Designing a nanobody against ribosomal protein bS20

The starting design is a nanobody modelled against a largely helical face of bacterial bS20, a protein of the small ribosomal subunit.

Target sequence: MAKRTKSALKANRQNVRRREHNRQLRSRLRTTLKAIRARLDESDLDGAKAALSRTVSIVDKMATKGIIHRNTAARYKSRLSARFSKPAA

Starting nanobody: EVQLVESGGGLVQPGGSLRLSCTTSTSGISNYDLGWYRQAPGKQRELVASIFPDSALVYADSMKGRFTISRDNARNTVFLEMNNLTTEDTAVYYCNAFMPDSSGRLRNYWGQGTQVTVSS

Predicted complex (target, then binder):
């Protein structure tokens, strides 16, 4: 009869918490990216910069936690910066 | 069709305080990006403060330490507490929200604004 050890039960609880936290980060990233686009479309640079600051924080946290590779994080930040270099057409 | 209604503006003396309110027609405001902007005569609209779903706050540098954004989720209301007001704070103040429209697409919504006048 297989019985889970205390270490195996603790590891499972940590994995569940990690997955929940990672899902929240991805959801917030998606929302802040939409906010940046919408604010830039309305020429609201101040609001877009506020959303950008929040987005960079989320991307850096995801890279630190290993959710995305740091090369992926660098590409996200580069693409975000490029959006601020182009005026809305 | 989200609607934002600002109130609490008015005439105040330099050094005074005001508390602005913004009531939304949509519940669950803690799930959305909310903010206050202002526009003085002859100037561009500028960000004053933002509050995000994770309760992170962003303030414009010139408002830091004098203004406080907060929200009351039960009353669907966003607040801006303004202290140590000067004539340079005279402007129309706008509430802003990033919320879904009737089709579910996230959009920026703006109130019609409330006038704040700081004068002796």

Residues are numbered sequentially along each chain, without an antibody numbering scheme. In the nanobody's CDR2 loop, F52, A56 and V58 cover the target's A50, A51 and R54, while binder D54 forms a salt bridge with target R54. In CDR3, F98 rests on target A35 and A38. Framework Y37 and the backbone of L47 hydrogen-bond to target D44 and D46, respectively.

All structures and effects here are computed predictions about the interface, not measurements. Each step edits the best design so far, called the parent.

1. What does D33E+F52Y do? Result: The pair is predicted to bind better. In CDR1, D33 only grazes target A35 and R39, whereas the longer glutamate forms a salt bridge with R39. Tyrosine 52 keeps the packing against target A51 and R54, gives up A50, and hydrogen-bonds to the backbone of A51. Either edit could account for the gain, and both pass into the new parent.

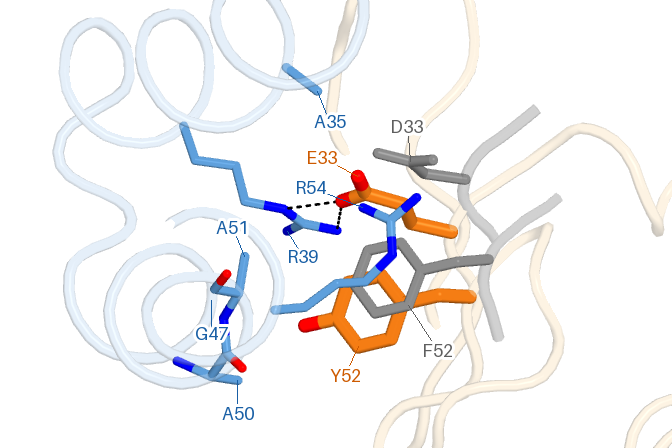
D33E+F52Y near target R39, A51 and R54, with old side chains gray, new ones orange and target residues blue. In every panel, a dashed line is a polar contact in that particular model; only those that persist from model to model count as bonds in the text.

2. What about a larger side chain in CDR2, with A56F? Result: Predicted binding is about the same. Alanine only brushes target R54, while phenylalanine lies against S53, R54 and S57, and CDR3 gains contacts with target E42. The extra contact brings no clear benefit, so the parent keeps A56.

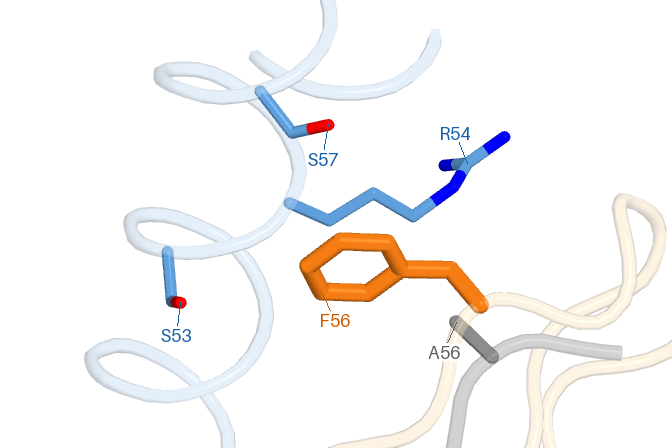
A56F beside target S53, R54 and S57.

3. How does S50D fare? Result: It is predicted to bind far worse. The binder's S50, in CDR2, has no stable contact with the target, and the variant cannot be placed reliably. A charge may be hard to accommodate here, but the contacts do not establish a cause.

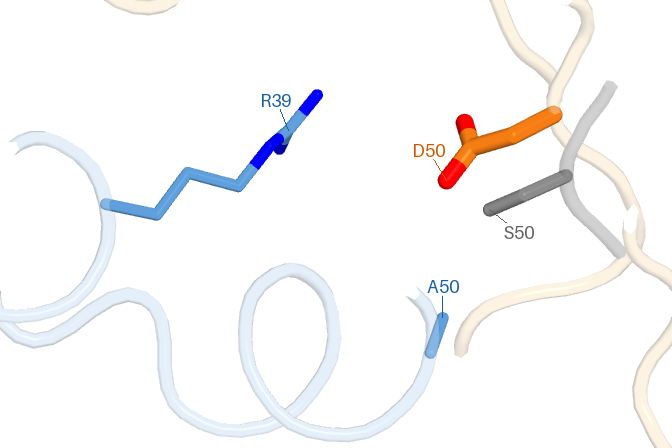
Binder S50D with target R39 and A50.

4. What happens when two aromatics trade identities in Y52F+F98Y? Result: The swap is predicted to diminish binding. Position 52 loses its hydrogen bond to target A51, while Y98 gains one to the backbone of target K34. Other contacts appear, including a bond from binder N96 to target R39, but binder L106 leaves target A35. The losses may outweigh the gains, and neither edit is kept.

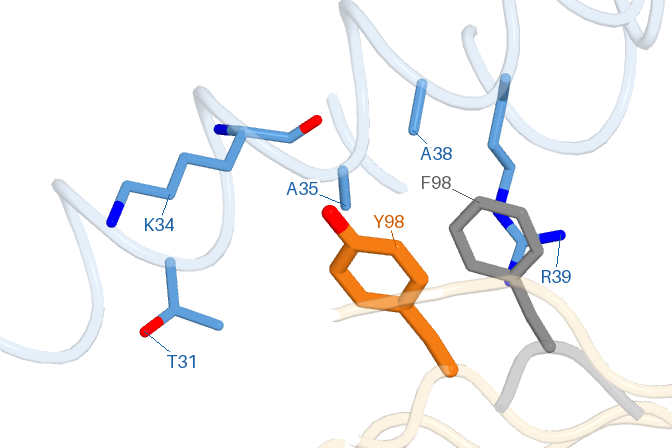
The F98Y edit among target T31, K34, A35, A38 and R39.

5. How does the larger ring of Y52W compare? Result: This variant is predicted to bind worse. Tryptophan still touches target A51 and R54 and reaches T32, but the backbone hydrogen bond disappears, as does binder L106's contact with target A35. Added bulk seems a poor substitute for tyrosine's hydroxyl.

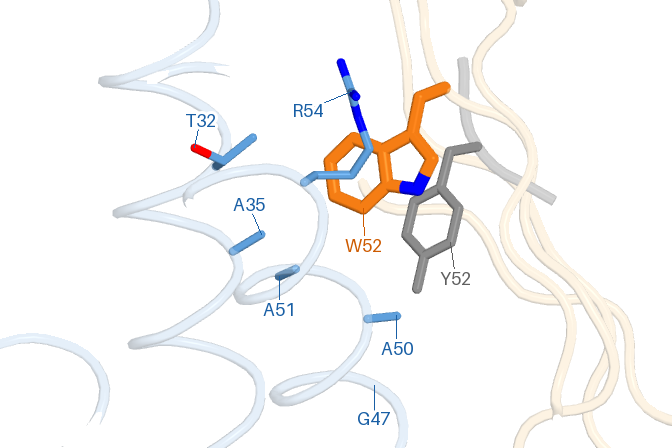
Y52W near target T32, A51 and R54.

6. What does F98Y do alone? Result: It is predicted to diminish binding sharply. The parent's F98 sits against target A35, A38 and R39, and with tyrosine no dependable bound arrangement emerges. A hydroxyl may suit this alanine patch poorly, though that leaves the milder loss in step 4 unexplained.

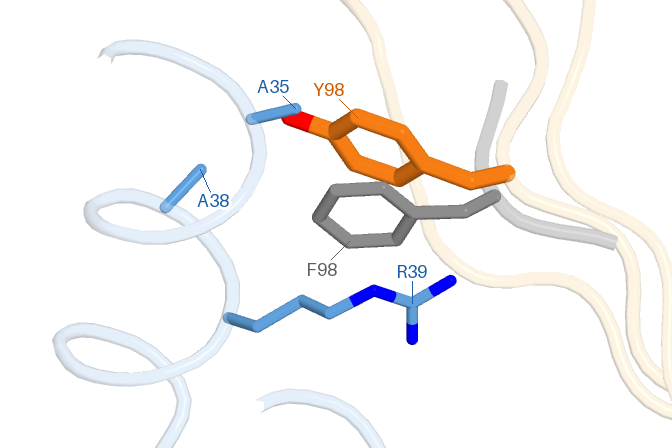
F98Y laid onto the parent's pose, with target A35, A38 and R39.

7. What about an acid here, with F98E? Result: The design is predicted to bind much worse. Glutamate could in principle pair with target R39, but its contacts remain uncertain. Replacing a nonpolar ring with a charge beside the target's alanines is a plausible cost.

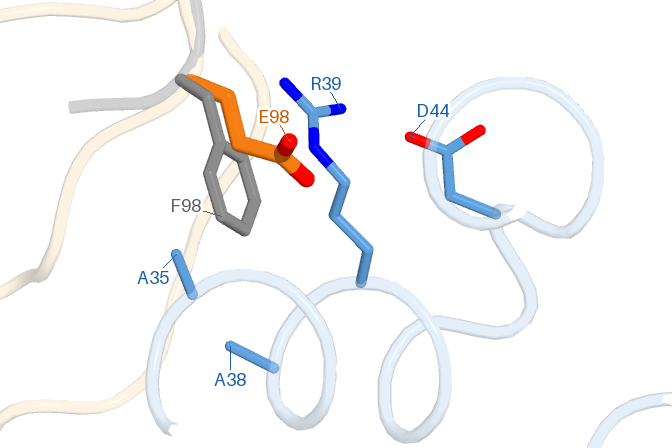
F98E overlaid on the parent's pose, near target A35, A38, R39 and D44.

8. And the shorter acid, F98D? Result: It too is predicted to bind far worse. There is no trustworthy pose to inspect, but aspartate offers little nonpolar surface to replace the ring against target A35 and A38.

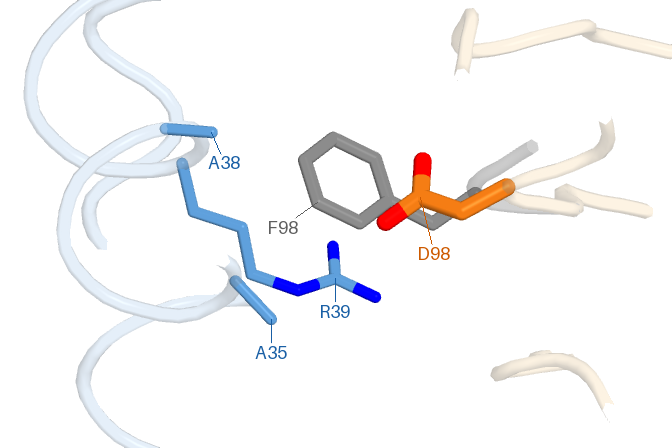
F98D placed on the parent's pose, beside target A35, A38 and R39.

9. What follows from Y52R? Result: The edit is predicted to diminish binding. Arginine loses tyrosine's contacts with target A51 and brings a positive charge close to target R54, which probably repels it. Binder V58 also comes away from target A50. The parent keeps Y52.

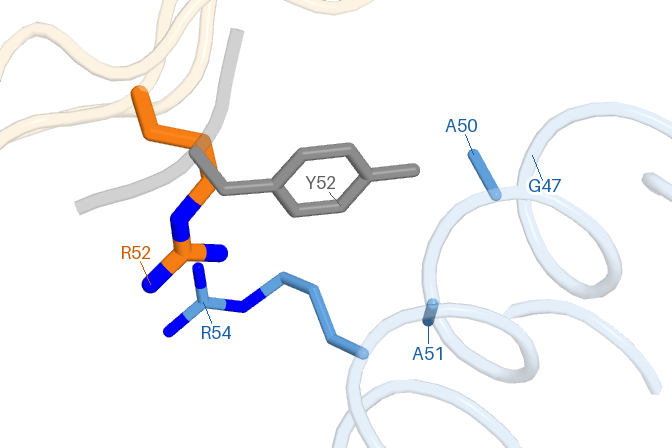
Y52R with target G47, A50, A51 and R54.

10. How does V58F affect the design? Result: It is predicted to bind about as well as the parent. Both side chains touch target A50. The backbone of binder N108 gains a hydrogen bond to target E42, while Y52 loses its bond to target A51, so the changes may cancel. V58 stays.

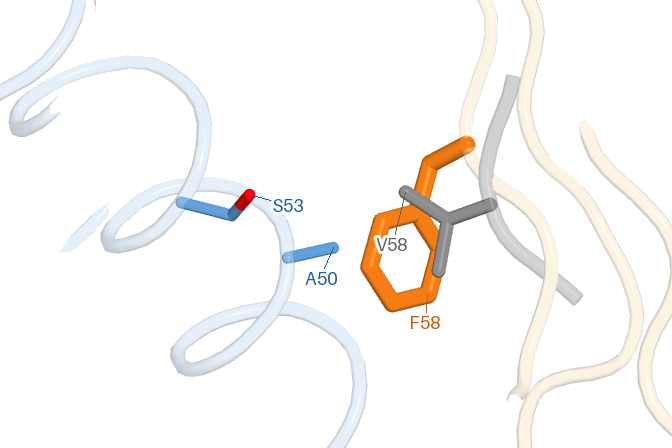
V58F next to target A50 and S53.

11. What do two leucines do, in Y52L+F98L? Result: Together they are predicted to diminish binding greatly. The rings that meet the target around A51 and A35 are both removed, and the variant has no convincing placement. The cost cannot be divided between the edits.

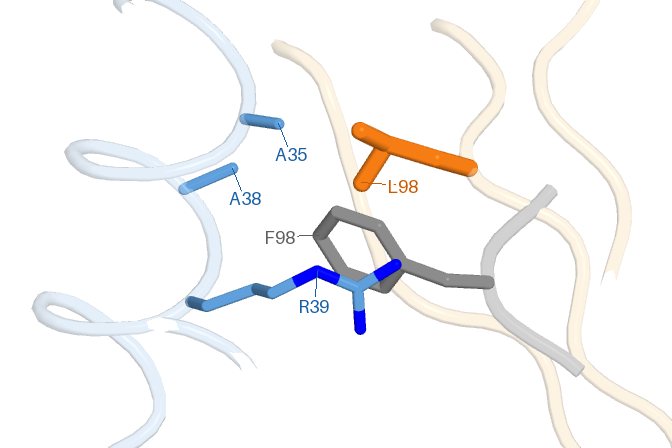
The F98L edit beside target A35, A38 and R39.

12. What about R105H+N108D in CDR3? Result: This pair is predicted to bind far worse. In the parent, R105 makes no lasting target contact, while N108 hydrogen-bonds to target R39. The edits shift the loop toward negative charge and might disturb its shape, but without a reliable pose the cause stays open.

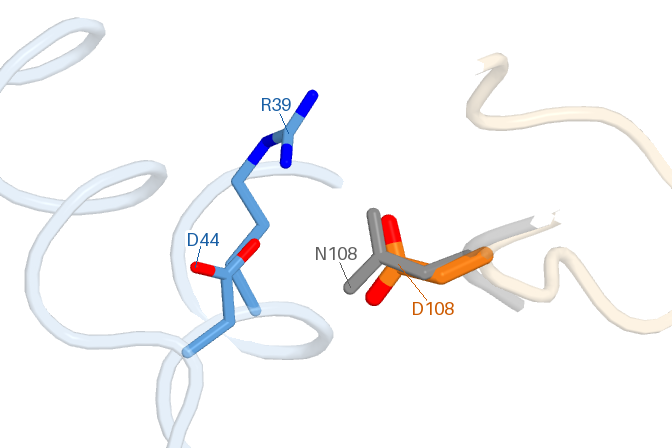
N108D superimposed on the parent's pose, with target R39 and D44.

13. How does Y52V fare? Result: Valine is predicted to diminish binding severely. The complex is too uncertain to read, but valine is probably too short to span target A51 and R54, and its side chain cannot make tyrosine's hydrogen bond.

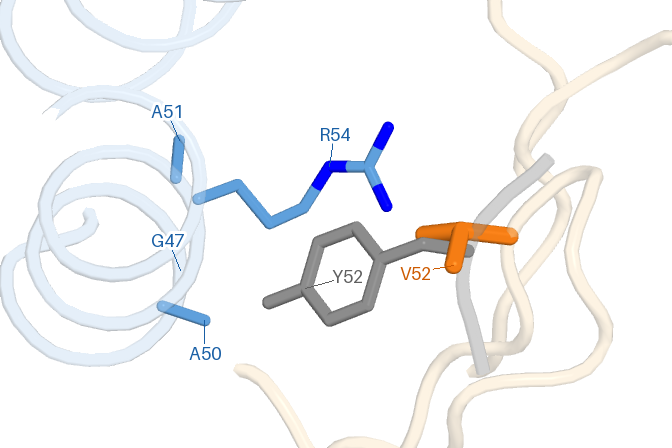
Y52V near target G47, A50, A51 and R54.

14. What does a positive charge do, in F98R? Result: The variant is predicted to bind much worse. No clear binding arrangement is found. Arginine would replace the ring with a charge near the target's alanines and its like-charged R39, a likely mismatch.

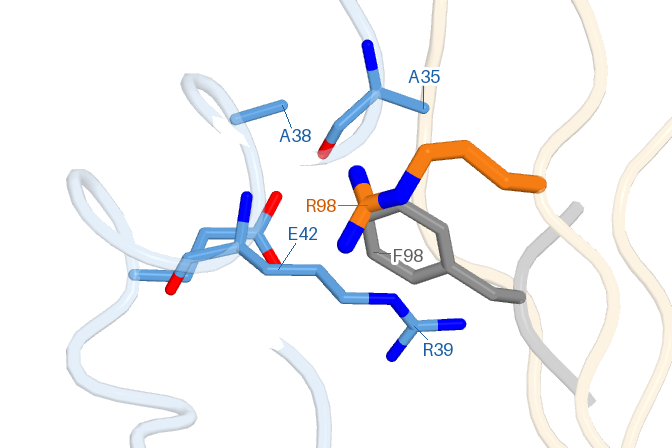
F98R with target A35, A38, R39 and E42.

15. What about a branched side chain, with F98I? Result: It is predicted to boost binding greatly, and this design becomes the parent. Isoleucine keeps contact with target A35 and R39 but lets go of A38. Around it, binder N96 hydrogen-bonds to target R39, the backbone of binder N108 bonds to target E42, and framework W110 meets target D44. The compact hydrophobic residue may let its neighbours settle closer to the target.

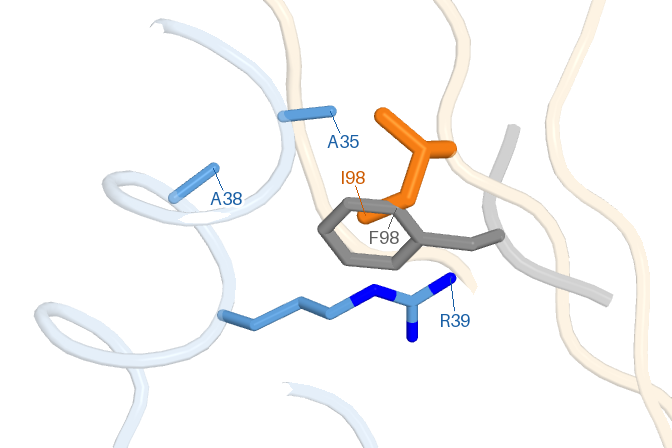
F98I beside target A35, A38 and R39.

16. What does Y52F+I98F do to this parent? Result: The pair is predicted to bind far worse. The phenylalanines add packing against target A50 and A38, but the hydrogen bond to target A51 goes. Binder Y37 and N96 lose their bonds to target R39, and binder E33 loses a salt bridge with target R54. Step 15 suggests that I98F explains much of the drop, while Y52F is never tested alone. Neither is kept.

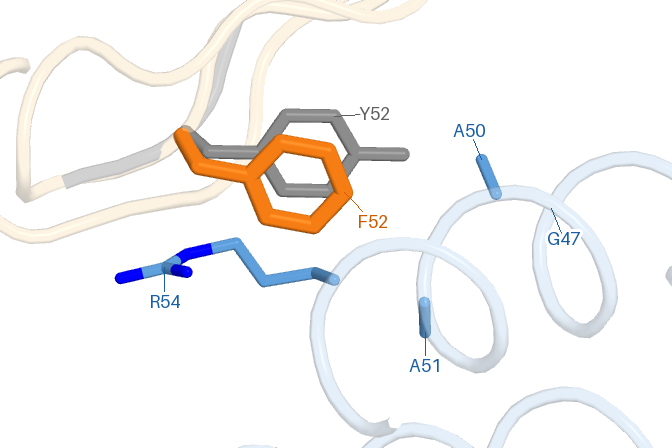
The Y52F edit with target G47, A50, A51 and R54.

The best design comes from step 15 and carries D33E+F52Y+F98I. It is predicted to bind far better than the start, with a confidently modelled interface.

Final nanobody: EVQLVESGGGLVQPGGSLRLSCTTSTSGISNYELGWYRQAPGKQRELVASIYPDSALVYADSMKGRFTISRDNARNTVFLEMNNLTTEDTAVYYCNAIMPDSSGRLRNYWGQGTQVTVSS

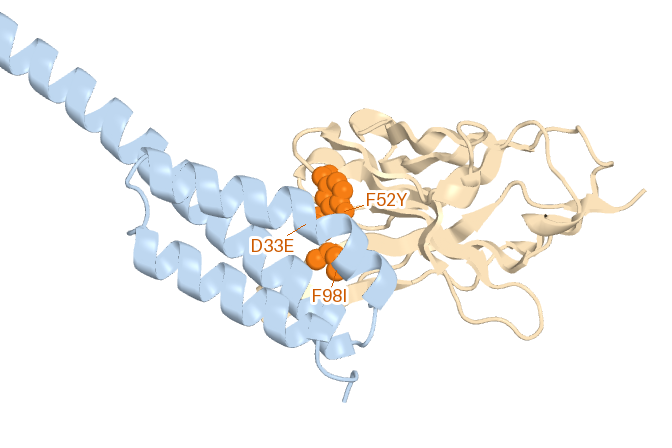
The final complex, with the target pale blue, the binder pale orange and the side chains changed by D33E+F52Y+F98I as orange spheres.

So what does bS20 want from a binder? The predictions favor a small nonpolar contact surrounded by polar partners. At binder position 98 they favor isoleucine against target A35 and R39. At position 52 they favor tyrosine, which lies against target R54 and bonds to the backbone of target A51. The binder's acidic E33 and D54 together engage target R28, R39 and R54, while binder Y37 and N96 supply hydrogen bonds to R39. Binder Y37, L47, R107, N108 and W110 hold the target's acidic stretch of E42, D44 and D46.

Phenylalanine at binder position 56 or 58 brings no predicted advantage. The predictions argue against a charge or tyrosine at 98, against tryptophan, arginine or valine at 52, and against aspartate at 50, as well as the pairs Y52L+F98L and R105H+N108D.